Scientist: A phenylalanine on a strand marks our site on the sulfurtransferase complex subunit TusB from Pseudomonadota. The target sequence is: MLHIINKATPDASLEQCRTLIDPQQDAVLLMADGVLSALASYAYWPQSLAVFALSRDIEARAINAYLAPHIQIIDDAGFVALTEQHAQSISW

The starting nanobody, numbered sequentially along its chain, is: QVQLQESGGGLVQAGGSLRLSCAKSGRILSVYAMGWFRQAPGKEREFVAAIRWSDGSANYADSVKGRFTILRDKGMNTAYLQMNSLEPEDTAVYYCAATLAQQLLEQHFNFWGQGTQVTVSS

How do they meet?

Colleague: Every structure and binding effect here is computed, not measured. That phenylalanine, target F52, lies against L100 and N110 of the binder's CDR3 loop. In the same loop, Q102 pairs backbone to backbone with target I73, and Q103 hydrogen-bonds to the target backbone at I71 and I73.

Scientist: In which direction do T99->Q and H108->L, both in CDR3, push binding?

Colleague: Sharply downward, in the prediction. Binder T99 grazes target Q72, while H108 rests against it and hydrogen-bonds to the backbone of target P69. The variant has no reliable pose, so its contacts cannot explain the loss.

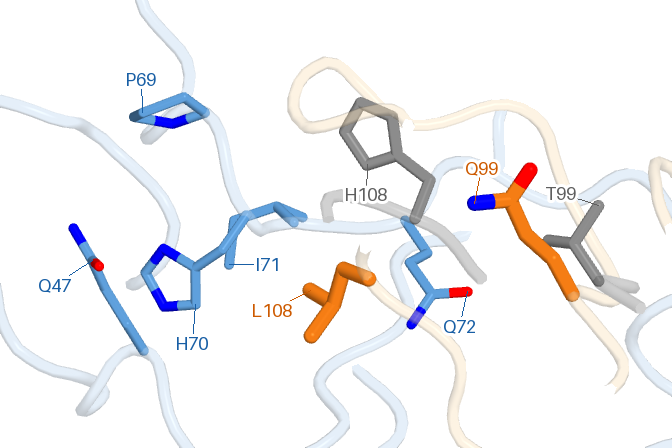
H108->L and T99->Q near target P69, H70 and Q72, with old side chains gray, new ones orange and target residues blue. Here and below, any dashes link polar atoms that lie close in one sampled model; only those that persist from model to model count as bonds in the text.

Scientist: Is binding impaired by L105->R and H108->F in CDR3?

Colleague: Not at all; predicted binding is enhanced, and this becomes the incumbent, our best design so far. L105 has no stable contact, whereas R105 hydrogen-bonds to the backbone of target P69. F108 gives up histidine's bond there but lies against target H70 as well as Q72. Either mutation could supply the gain.

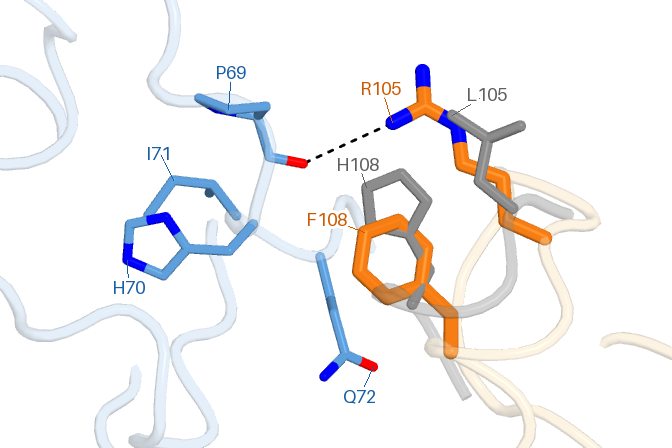
H108->F and L105->R beside target P69 through Q72.

Scientist: What do I28->T and Y32->K in CDR1 do to binding?

Colleague: They strengthen predicted binding, and both are kept. T28 loses isoleucine's packing against target E84 and Q85, but K32 forms a salt bridge with target D75, which tyrosine only brushes. Binder R27 also gains target V80 and A81, and binder Q1 a backbone hydrogen bond to E84. The charge pairing plausibly helps, though it isn't tested alone.

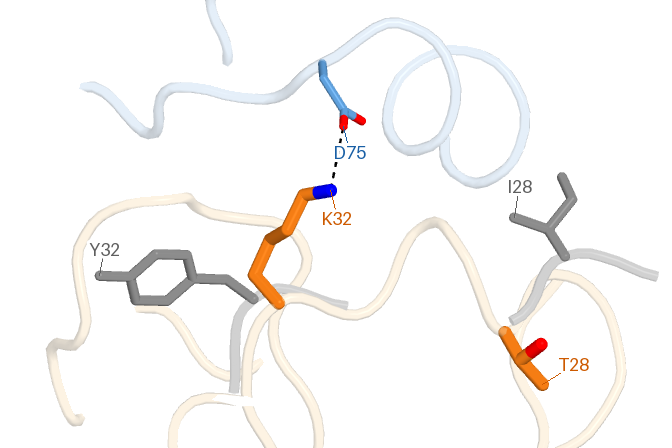
I28->T and Y32->K with target D75, the old binder overlaid on the new pose.

Scientist: Does the CDR3 variant with L100->I and A101->K represent an improvement?

Colleague: No, a large predicted regression. In the incumbent, L100 sits against G78 and A81 of a target helix, and A101 against target Q72. No dependable pose emerges for the variant. Isoleucine's branching near the backbone or lysine's length and charge might fit poorly.

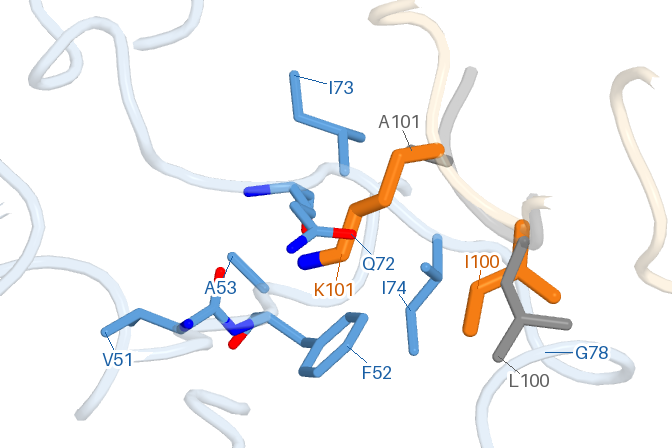
L100->I and A101->K overlaid on the earlier pose, near target F52, Q72 and G78.

Scientist: Do Q103->R and F108->H compromise binding relative to the incumbent?

Colleague: Yes, severely, by the prediction. Q103's hydrogen bonds to the backbone of target I71 and I73 disappear, and arginine reaches to target N64 instead. An amide can both donate and accept hydrogen bonds, which may suit this strand better than arginine, a donor. H108 keeps its packing and bonds to target H70's backbone, but could share the blame.

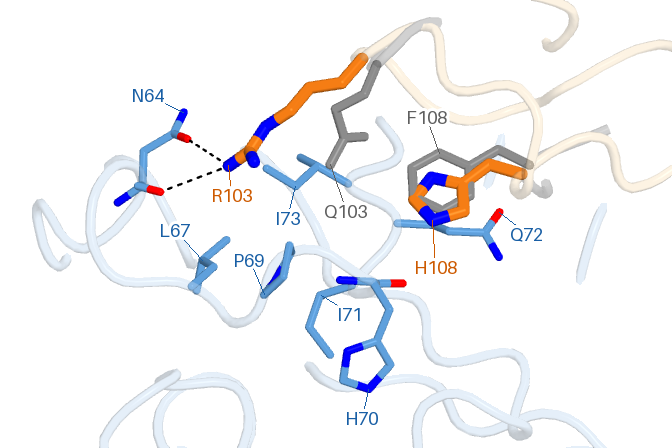
F108->H and Q103->R with target N64, H70, I71 and I73.

Scientist: After A101->R and N110->A, does binding go down?

Colleague: Yes, computed binding goes far down. Alanine cannot replace N110's hydrogen bond to target Q72 and offers less surface to target F52, while arginine may crowd the spot where A101 meets Q72. Both ideas are inferences, since the variant's placement is uncertain.

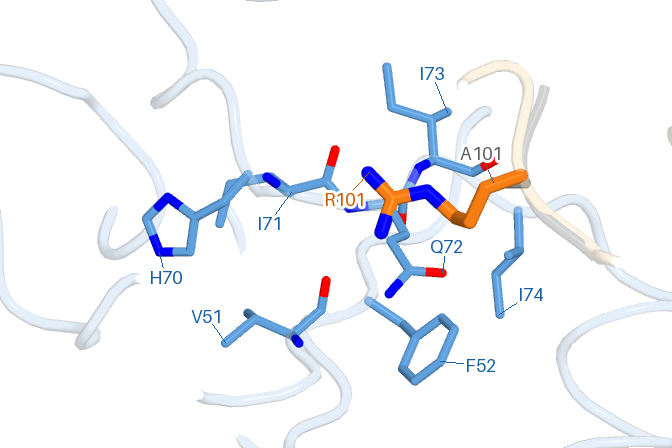
A101->R overlaid on the earlier pose, near target F52, Q72 and I74.

Scientist: In which direction do R105->K and F108->N push binding?

Colleague: Downward, as modelled. K105 hydrogen-bonds to the backbone of target P69, which R105 only skims in this incumbent. N108 keeps target Q72 but loses H70, so the missing ring may cost more than the new bond returns.

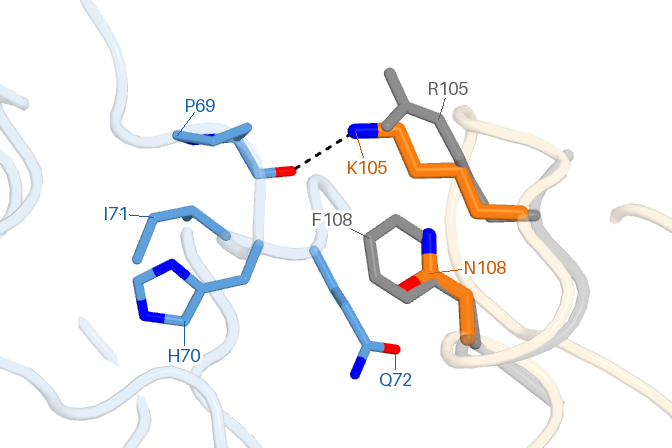
F108->N and R105->K beside target P69 through Q72.

Scientist: Is binding impaired by R27->P in CDR1 with A101->F?

Colleague: Yes, predicted binding is heavily impaired. R27 lies along target V80, A81 and E84, forming a salt bridge with E84, and proline loses all of that. F101 leaves target Q72 for F52, I74, G78, A81 and L82, but the binder now sits differently. New hydrophobic contacts need not compensate for a disrupted arrangement.

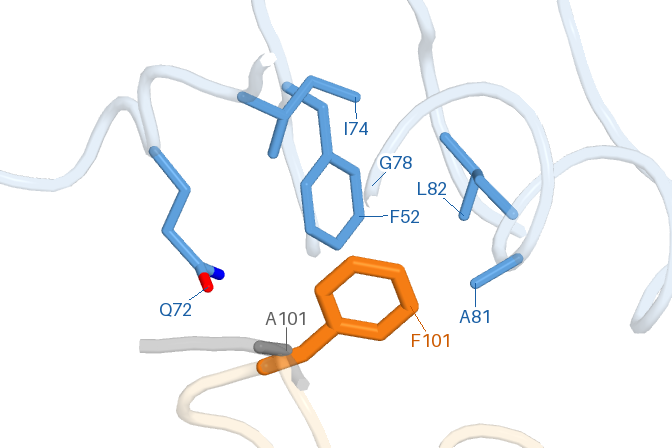
A101->F among target F52, I74, G78, A81 and L82, the old binder overlaid on the new pose.

Scientist: What do A101->L and R105->S do to binding?

Colleague: They greatly weaken predicted binding, leaving no trustworthy pose. R105 has only a glancing contact with target P69 to lose, so I suspect the extra bulk where A101 meets target Q72, though the paired mutations leave that open.

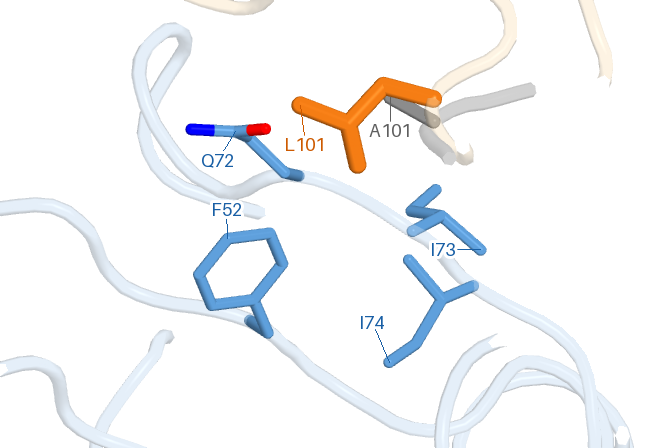
A101->L overlaid on the earlier pose, near target F52 and Q72 through I74.

Scientist: Is the variant with Q102->L and F108->H an improvement?

Colleague: No, a predicted regression. L102 preserves the backbone pairing and packing with target I73. H108 loses the packing on target H70, while it and binder Q107 hydrogen-bond to the backbone of target P69. Those bonds may be a poor exchange for phenylalanine's nonpolar face.

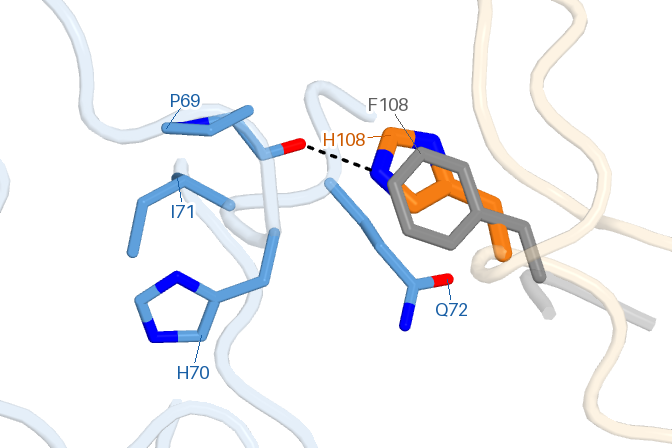
F108->H beside target P69 through Q72.

Scientist: Does Q102->L with N110->T compromise binding?

Colleague: No, it roughly matches the incumbent in the prediction, and the incumbent stays. L102 again holds target I73, since backbone pairing needs no glutamine side chain. T110 lets go of target F52 and Q72, suggesting those contacts are dispensable. This also points toward F108->H as the previous variant's problem.

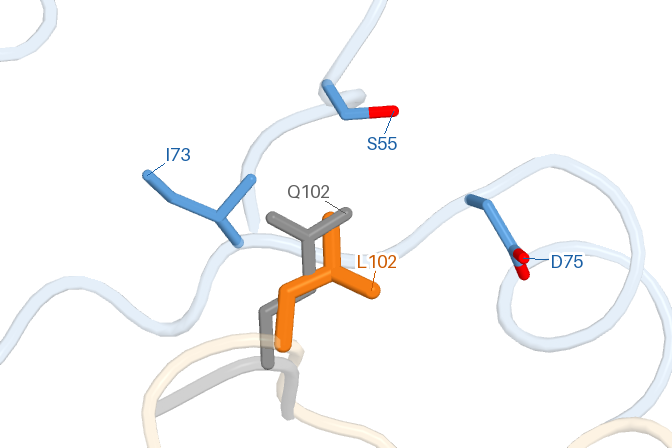
Q102->L beside target S55, I73 and D75.

Scientist: After L100->F and A101->S, does binding drop?

Colleague: Yes, it is predicted to drop steeply, and no convincing pose remains. A rigid ring may not fit where leucine meets target G78 and A81. Serine adds little bulk beside target Q72, but its polarity could also matter.

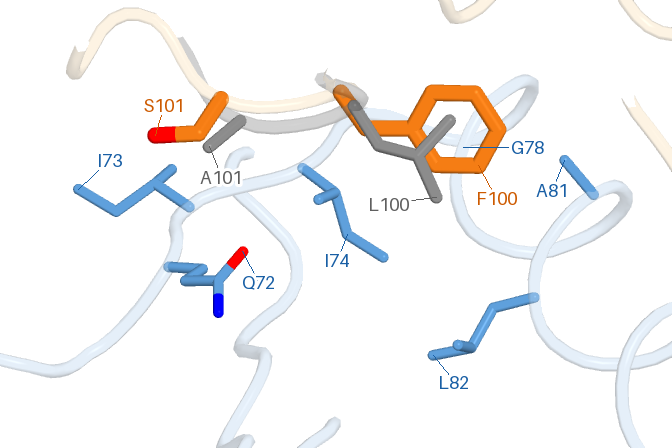
L100->F and A101->S overlaid on the earlier pose, near target Q72, G78 and A81.

Scientist: Which way do A58->T in CDR2 and R105->K push binding?

Colleague: Nowhere much; predicted binding stays put, and neither is kept. Binder position 58 makes no lasting contact either way. K105 bonds to the backbone of target P69, while binder N110 slips off target F52. Lysine seems tolerated, which casts suspicion on F108->N in their earlier pairing.

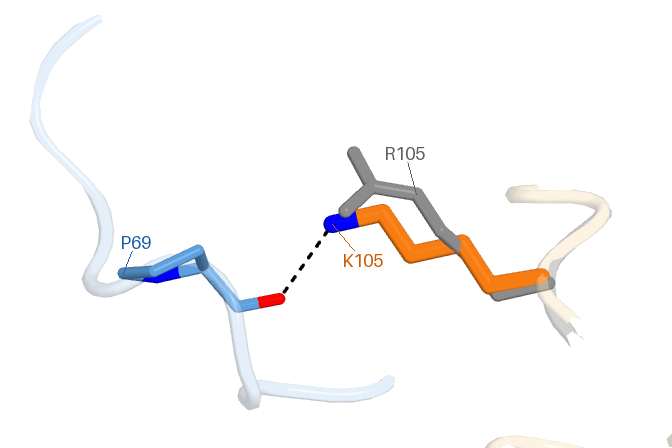
R105->K beside target P69.

Scientist: Is binding impaired by the reversions K32->Y and F108->H?

Colleague: Yes, greatly, in the prediction. The salt bridge to target D75 and the packing on H70 both go. Binder R27 loses target V80 and A81, and Q1 its bond to target E84. Hydrogen bonds from H108 and Q107 to target P69, and L100's contact with target L82, apparently cannot make up the difference.

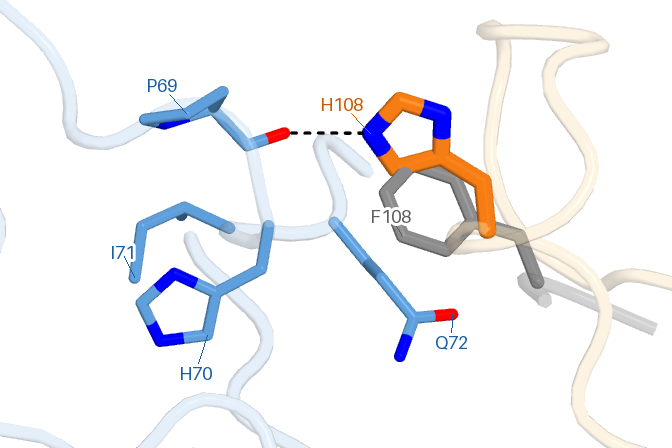
F108->H with target P69, H70, I71 and Q72.

Scientist: What do Q102->F and Q107->N in CDR3 do to binding?

Colleague: They strengthen computed binding, giving a new incumbent. F102 retains the backbone pairing with target I73 and extends its packing to S55, I74 and D75. N107 just brushes target Q72, where Q107 has no regular contact. The ring's broader coverage is the likelier cause, though it is not isolated.

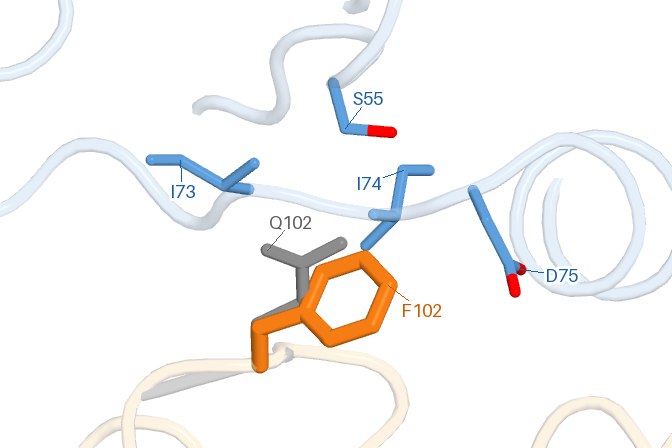
Q102->F beside target S55, I73, I74 and D75.

Scientist: Does the variant with L100->M and F108->L improve binding?

Colleague: No, it is a large predicted regression. M100 keeps target G78 but trades A81 for F52 and L82, while binder N110 loses F52. L108 still touches target H70 and Q72, and binder Q103 gains Q72. The contacts alone don't explain so large a loss; side-chain shape may matter.

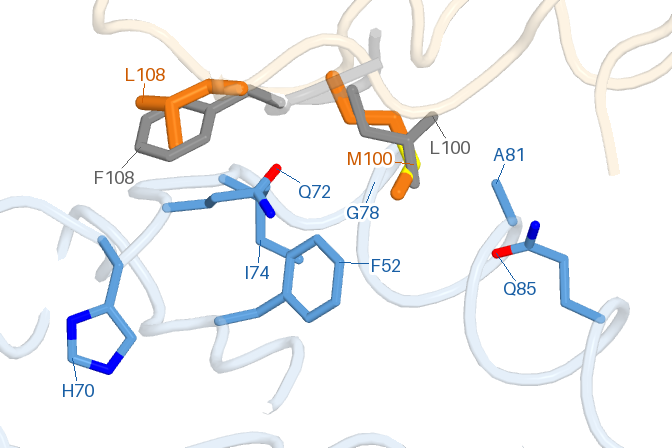
L100->M and F108->L with target F52, H70, Q72, G78 and A81.

Scientist: Which design is best overall?

Colleague: The one carrying I28->T, Y32->K, Q102->F, L105->R, Q107->N and H108->F. It is predicted to bind far better than the start, with a confidently modelled interface. Its sequence is: QVQLQESGGGLVQAGGSLRLSCAKSGRTLSVKAMGWFRQAPGKEREFVAAIRWSDGSANYADSVKGRFTILRDKGMNTAYLQMNSLEPEDTAVYYCAATLAFQLRENFFNFWGQGTQVTVSS

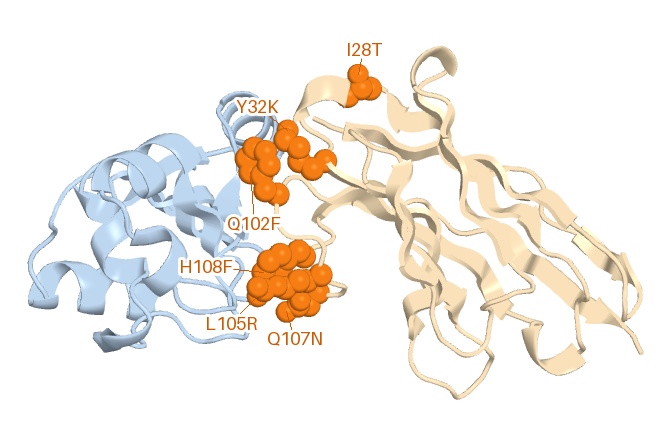
The whole final complex, target pale blue and binder pale orange, with side chains that differ from the start as orange spheres.

Scientist: So what does this target want from a binder?

Colleague: The predictions favor a CDR3 that follows the target strand, pairing its backbone with I73 at binder position 102 and adding glutamine's hydrogen bonds at 103. They favor phenylalanine at 102, over target S55 and I73 through D75, and at 108, over H70 and Q72. In CDR1 they favor positive charges, K32 facing target D75 and R27 facing E84. Arginine or lysine serves at binder 105, near target P69.

They also favor keeping binder L100 against the helix and a small alanine at 101, since every variant altering either fares far worse. Avoid those changes, along with arginine at 103, proline at 27 and replacements for F108. Because the mutations all come in pairs, each single-position preference remains an inference.